Engineer: This site on thiazole synthase mixes greasy side chains with exposed backbone and acidic groups, so a binder has to bury the former without stranding the latter.

The target sequence is: MKLTPWLKTNKVELTSRLMIGTEQYNTAEMIRDVTIAAGAELMIATINPKDRSAGVAIADVAKAFDDKGYKYIPVSTTSFVNSAQDAINTAIKLRELFDIEFVKLDVRNDVRQRWANNFDVIEAAEVLIKEGFDVMPMITPDPYAAMKLQDMGCCALRLSAGELGTGRGIYNFQVMENVRSMVTIPCVGETGILNVTEVTQLFSIGMDAVLVNSAIAQASDPIAMATAMRLATESALYYQEAIRR

The starting minibinder, 75 residues long, is: SVEEKMMEQALELAKKIPNVDLEKVEEVVKLAAELADPDEDPDLVEVKFYPAQGHVFFTISGPNLDQNFIIKLKQ

A model of the two together, with the target as the first chain:
Amino acid sequence: MKLTPWLKTNKVELTSRLMIGTEQYNTAEMIRDVTIAAGAELMIATINPKDRSAGVAIADVAKAFDDKGYKYIPVSTTSFVNSAQDAINTAIKLRELFDIEFVKLDVRNDVRQRWANNFDVIEAAEVLIKEGFDVMPMITPDPYAAMKLQDMGCCALRLSAGELGTGRGIYNFQVMENVRSMVTIPCVGETGILNVTEVTQLFSIGMDAVLVNSAIAQASDPIAMATAMRLATESALYYQEAIRR
Amino acid sequence: SVEEKMMEQALELAKKIPNVDLEKVEEVVKLAAELADPDEDPDLVEVKFYPAQGHVFFTISGPNLDQNFIIKLKQ
Repeated sequence: MKLTPWLKTNKVELTSRLMIGTEQYNTAEMIRDVTIAAGAELMIATINPKDRSAGVAIADVAKAFDDKGYKYIPVSTTSFVNSAQDAINTAIKLRELFDIEFVKLDVRNDVRQRWANNFDVIEAAEVLIKEGFDVMPMITPDPYAAMKLQDMGCCALRLSAGELGTGRGIYNFQVMENVRSMVTIPCVGETGILNVTEVTQLFSIGMDAVLVNSAIAQASDPIAMATAMRLATESALYYQEAIRR
Repeated sequence: SVEEKMMEQALELAKKIPNVDLEKVEEVVKLAAELADPDEDPDLVEVKFYPAQGHVFFTISGPNLDQNFIIKLKQ
């Protein structure tokens, strides 16, 4: 399938409709093989050591991709920050060090929170946009938060579809669809996606891409699951084209 | 200290890679040290570098530390 970009900024151009997490694999080779099977473009580095066990070193992952000649887009992000101010400070420092002005913005206040804190996300996004960043925040789906973030100049939104880390699935497709209808910037369905049927449903309500983590990582065959998830995104795009009026 | 051990390893590796901005390496190490657990054991800290696709992939690890950075090469 020939995919067209769903997100274009002056910092990134994203074409693949499936993003994955990589923190739950034990080897660089498995990360590489799952990423290739998913057709994923982003290699995301984490920078917050406090709340996660050691993952596979990104240097080893880079070598594993290089061994296969696979092209990817490396992105550094802030992760697991506890406040809007910590997110702002980290993003500005990463720009100073790495010349990175694209921010995948996450803010969660403590380990009990399984949803994004929209208040802190909005606060951080406002500052970072004024600082000249391209901002792609994760939010708990809410039409007013989504519209405010779009009006502030966010380049895309990540909509939390379920509770982070529970495996309980997507709670309310209708809320997701309503939020999608209120904005024109690209939207990503993320968090709580369990299976290929939910992927298809997210595209049917207008998501431009999805991020799937645990459902792939915890499958008995993660490579086969990554392939299945990728094919579900492609099938959904063909279906949407076939029924477009 | 943890920062001194990180810096020693990082600068040694960075000198072997053409077009690496050493000032950025130093600033990344300082950021990593600010984020590290104060009780991190300096003797168990390991730094890895891998250059690919116009970047250097930089990992600092330890018992309570796992940080990955991506440094764009000059040019």

Analyst: All structures and binding changes here are computed predictions, not laboratory measurements. Each candidate is compared with the parent sequence, meaning the best design so far.

Engineer: Quick sanity check on Y50H, F57E and N68I: gain, loss, or wash?

Analyst: A large predicted loss, with no reliable pose. In the parent's sheet, Tyr50 hydrogen-bonds to target Asp66, Phe57 sits against target Met43, Ile58, Ala62, Tyr72 and Pro74, and Asn68 bonds to the backbone of target Ile58. Glutamate probably suits that greasy patch poorly, though no mutation is isolated.

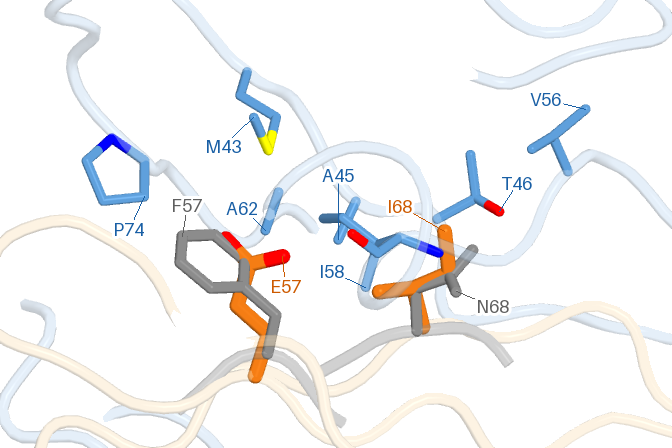
N68I and F57E overlaid on the parent pose, with old side chains gray, new ones orange, and target residues including Met43, Ile58 and Pro74 blue. These views use one predicted model apiece and draw its polar contacts as dashes; a bond that most other predictions lack is treated as absent in the text.

Engineer: Summarise the binding consequence of Y50D, F58V and N68L.

Analyst: Sharply reduced predicted binding, without a dependable placement. Binder Phe58 only grazes the target, so the other mutations are likelier causes. Aspartate would put negative charge near target Asp66, and leucine cannot make Asn68's side-chain hydrogen bond.

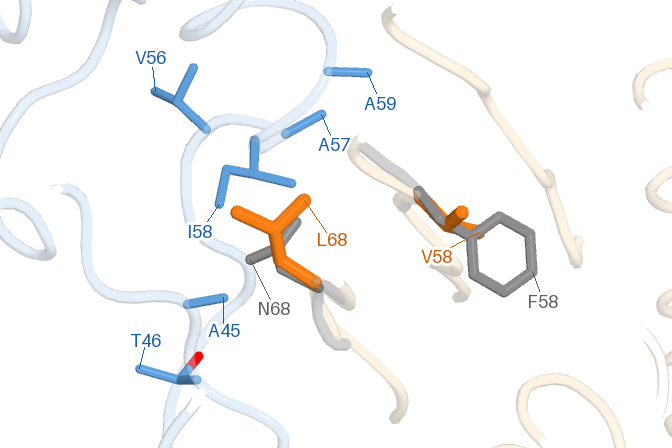
N68L and F58V on the parent pose, near target Val56, Ala57 and Ile58.

Engineer: Do L35M and K72L bring stronger binding than the parent sequence?

Analyst: No, predicted binding weakens greatly, and the pose is uncertain. The parent's helical Leu35 just brushes target Ile47 and Lys50, as its Lys72 does target Phe98. Such light contacts don't explain the result.

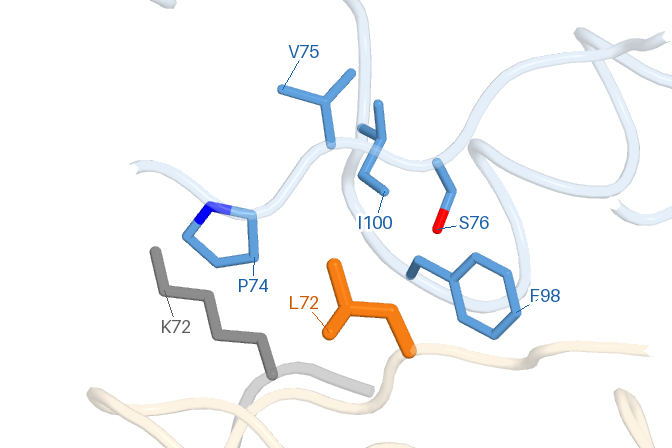
K72L on the parent pose, near target Ser76 and Phe98.

Engineer: What is the expected affinity change for K24L with F69N?

Analyst: A decrease, with no settled pose. The parent's Lys24 hardly reaches the target, whereas Phe69, on its third strand, rests against target Ile47 and Phe98. A small polar amide plausibly covers those hydrophobic groups less well.

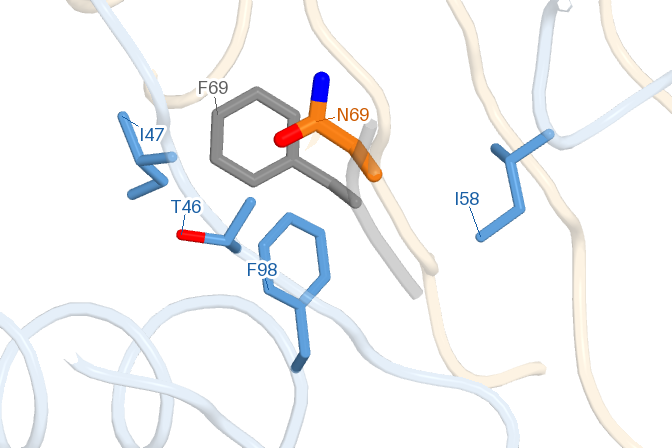
F69N with target Ile47, Ile58 and Phe98.

Engineer: N64S, Q67R and F69S: gain, loss, or wash?

Analyst: A large modelled loss, with the placement unresolved. The parent's loop residue Asn64 has no steady contact, but its Gln67 and Phe69 both lie against target Ile47. Adding charge and removing a ring there may both hurt.

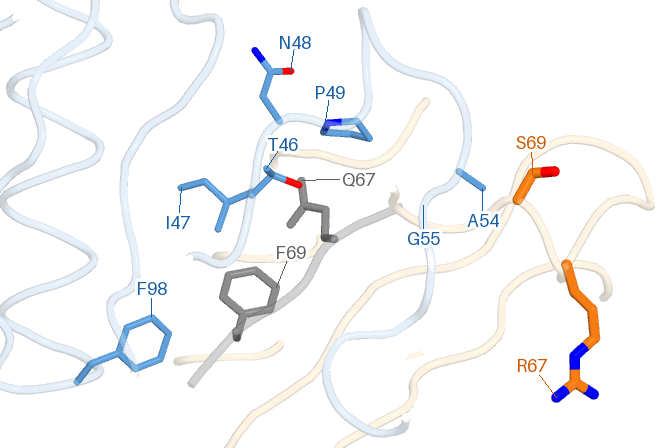
F69S and Q67R on the parent pose, near target Ile47, Asn48 and Phe98.

Engineer: Sum up what E27D, V28W and F57A do to binding.

Analyst: Predicted binding is much reduced, and no convincing pose emerges. On the parent's second helix, Glu27 skims target Glu96 and Leu97, while Val28 leans on that leucine. Tryptophan might crowd it, and alanine would vacate the patch Phe57 fills.

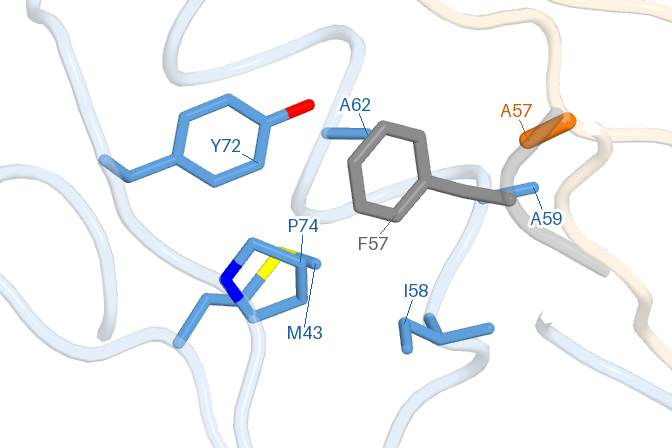
F57A with target Ile58, Ala62, Tyr72 and Pro74.

Engineer: Do L31F and F49M strengthen binding over the parent sequence?

Analyst: Yes, far stronger binding is predicted, and this becomes the parent sequence. On the binder's second helix, Leu31 meets only target Leu97, whereas Phe31 also reaches target Ile47, Lys93 and Leu94. Binder position 49 grazes target Ala59 either way. Broader hydrophobic coverage is a plausible explanation, but the mutations aren't separated.

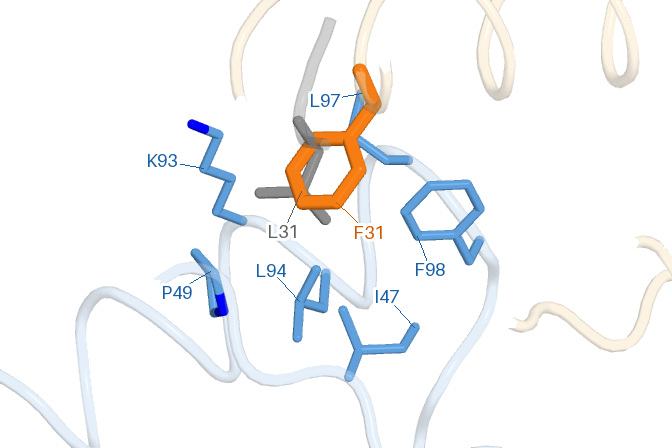
L31F with target Ile47, Lys93, Leu94 and Leu97.

Engineer: What affinity change is expected from Y50Q, Q67H and N68L?

Analyst: A steep decrease, without a trustworthy pose. Binder Gln67 is peripheral in this parent. The likelier costs are Tyr50's ring, which lies along target Ala59, Ala62 and Lys63, and Asn68's bond to the target backbone.

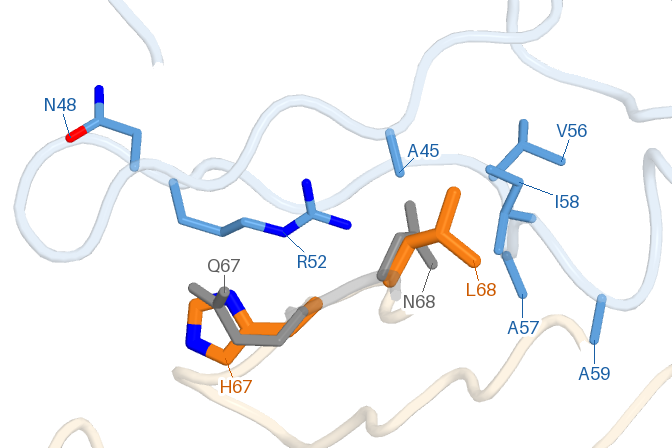
N68L and Q67H on the parent pose, near target Asn48, Arg52 and Ile58.

Engineer: Quick check on Q53I with F57V: gain, loss, or wash?

Analyst: A heavy predicted loss, with the binder's position unclear. The parent's loop residue Gln53 hydrogen-bonds to the backbone of target Tyr70 and Tyr72, which isoleucine's side chain cannot do. Valine stays hydrophobic but probably lacks Phe57's reach.

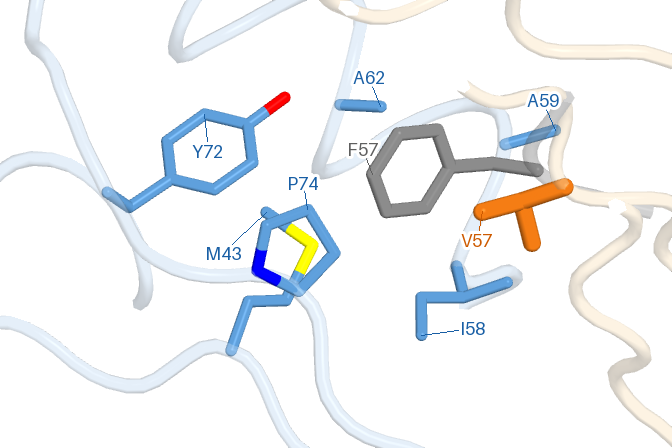
F57V on the parent pose, near target Met43, Ile58 and Tyr72.

Engineer: Summarise the consequence of F31V, L35W and Q53F.

Analyst: Essentially unaltered predicted binding, so the parent sequence stays. Binder Val31 gives up target Ile47, Lys93 and Leu94, keeping Leu97 and adding Pro49. Binder position 35 moves from target Pro49 to Lys50. Binder Phe53 loses the hydrogen bonds but nestles against target Leu42, Phe65, Tyr70 and Tyr72. The pose shifts too, adding bonds to the backbone of target Pro49 and Ser53 while shedding some sheet packing. Gains may offset losses.

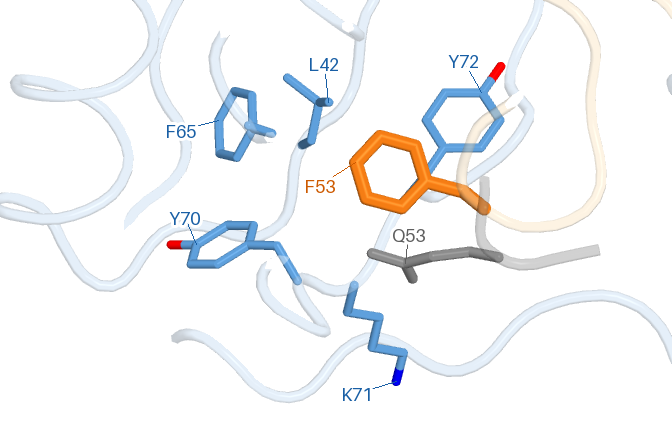
Q53F with target Leu42, Phe65, Tyr70 and Tyr72.

Engineer: Does the candidate with K24T, F57L and Q67S bind more strongly than the parent sequence?

Analyst: No, modelled binding is far weaker, with no reliable pose. In this parent, Lys24 bonds to the backbone of target Leu97, while Gln67 makes little contact. Even leucine may be a poor substitute for Phe57's flat ring, although the accompanying mutations cloud that reading.

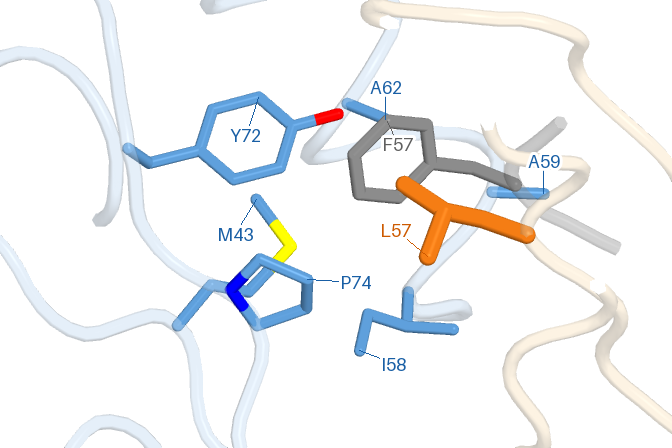
F57L with target Ile58, Tyr72 and Pro74.

Engineer: What is the expected affinity change for Y50D with F57V?

Analyst: A large decrease, and the docking is uncertain. Both binder rings lie against the target helix around Ala62. Removing them presumably uncovers that surface, while aspartate may repel target Asp66.

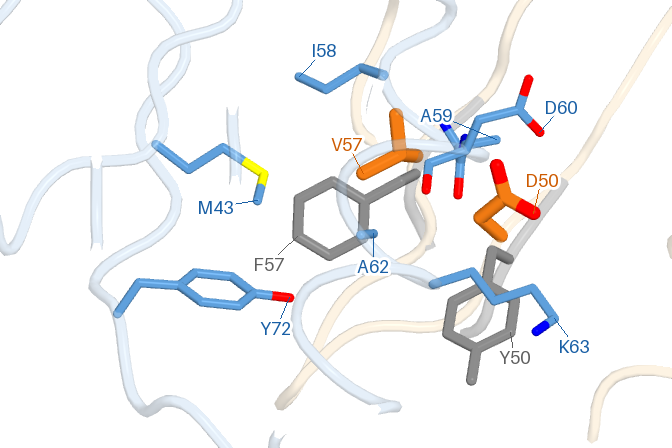
F57V and Y50D on the parent pose, near target Ala59, Ala62 and Lys63.

Engineer: K24I, T59I and N68L: gain, loss, or wash?

Analyst: A large computed loss, with no clear binding mode. Each replaced side chain bonds to target backbone: binder Lys24 at Leu97, Thr59 at Ile58 and Ala59, and Asn68 at Ile58. Hydrocarbon replacements could leave those backbone groups buried without partners.

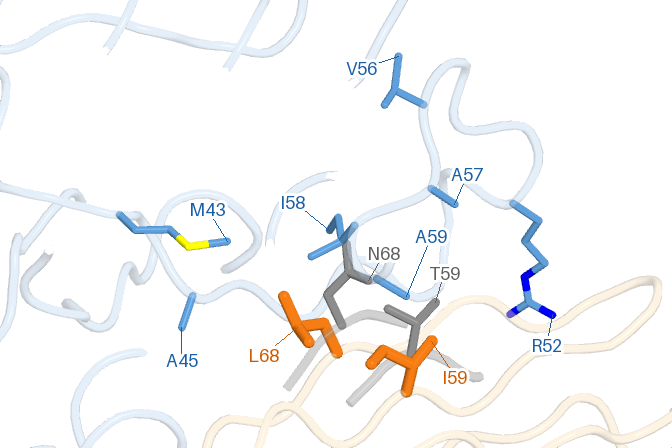
N68L and T59I with target Ala57, Ile58 and Ala59.

Engineer: Summarise how K24F, F58I and D66H affect binding.

Analyst: Enhanced predicted binding, making this the parent sequence. Binder His66 keeps Asp66's contact with target Ala54 and its bond to the Gly55 backbone, and also lies against that glycine. Binder Phe24 loses the bond to target Leu97, and binder position 58 stays marginal. Elsewhere, binder Ile70 gains a backbone hydrogen bond to target Ser76, and binder Phe57 trades target Met43 for Ala59. A closer fit along the target loop may help, but no single mutation earns the credit.

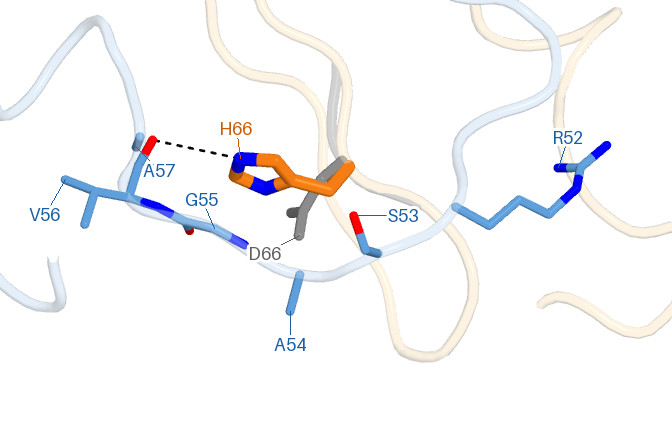
D66H with target Ser53, Ala54 and Gly55.

Engineer: Do L35I, K48L and I71K give stronger binding than the parent sequence?

Analyst: No, predicted binding weakens. Leucine removes binder Lys48's salt bridge to target Asp60. Binder Ile35 keeps a backbone bond to target Arg52 but loses Pro49, and binder position 71 goes from brushing target Phe98 to contacting Asp99. The bond to target Ser76 and binder Phe31's contact with target Leu94 also disappear, so the lost charge pair may be only part of the cause.

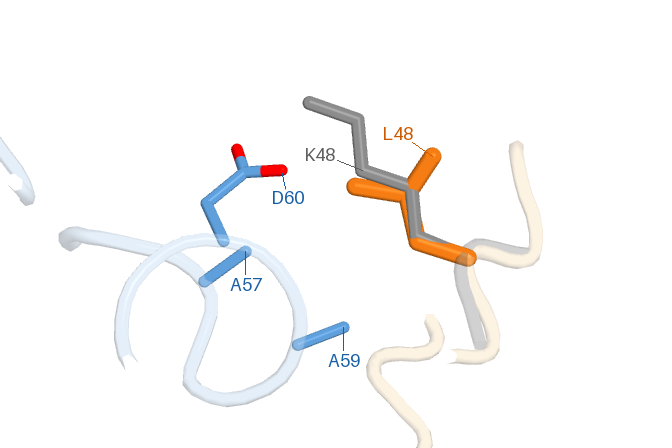
K48L with target Ala57, Ala59 and Asp60.

Engineer: Which design comes out best overall?

Analyst: The one carrying K24F, L31F, F49M, F58I and D66H. Its interface is confidently modelled, and it is predicted to bind far better than the start.

Its sequence is: SVEEKMMEQALELAKKIPNVDLEFVEEVVKFAAELADPDEDPDLVEVKMYPAQGHVFITISGPNLHQNFIIKLKQ

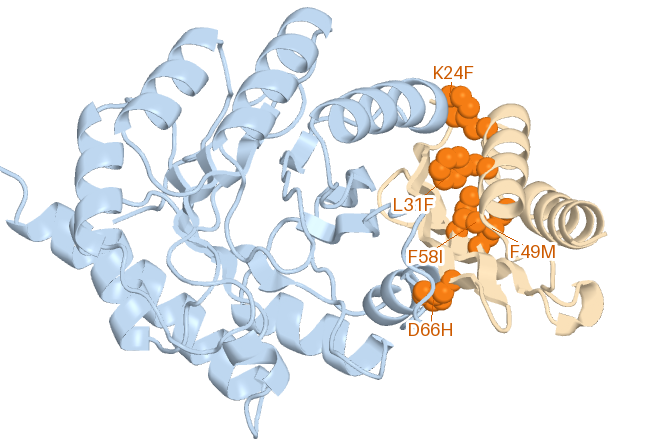
The whole final complex, with the target pale blue, the binder pale orange, and side chains that differ from the start as orange spheres.

Engineer: What does this target want from a binder?

Analyst: The predictions favor aromatic rings over its hydrophobic patches: binder Phe57 against target Ile58, Tyr72 and Pro74, binder Tyr50 along the helix bearing target Asp66, and binder Phe31 and Phe69 around target Phe98. They also favor polar partners for the target backbone from Gly55 to Ala59, supplied by binder Thr59, His66 and Asn68, and a positive binder Lys48 opposite target Asp60. Binder positions 31 and 53 appear to allow alternatives when other contacts compensate.

Because the mutations come in groups, these preferences are inferences. Still, the predictions argue against shrinking the rings at binder positions 50, 57 and 69, putting acids at 50 or 57, or replacing the polar side chains at 48, 59 and 68 with hydrocarbon.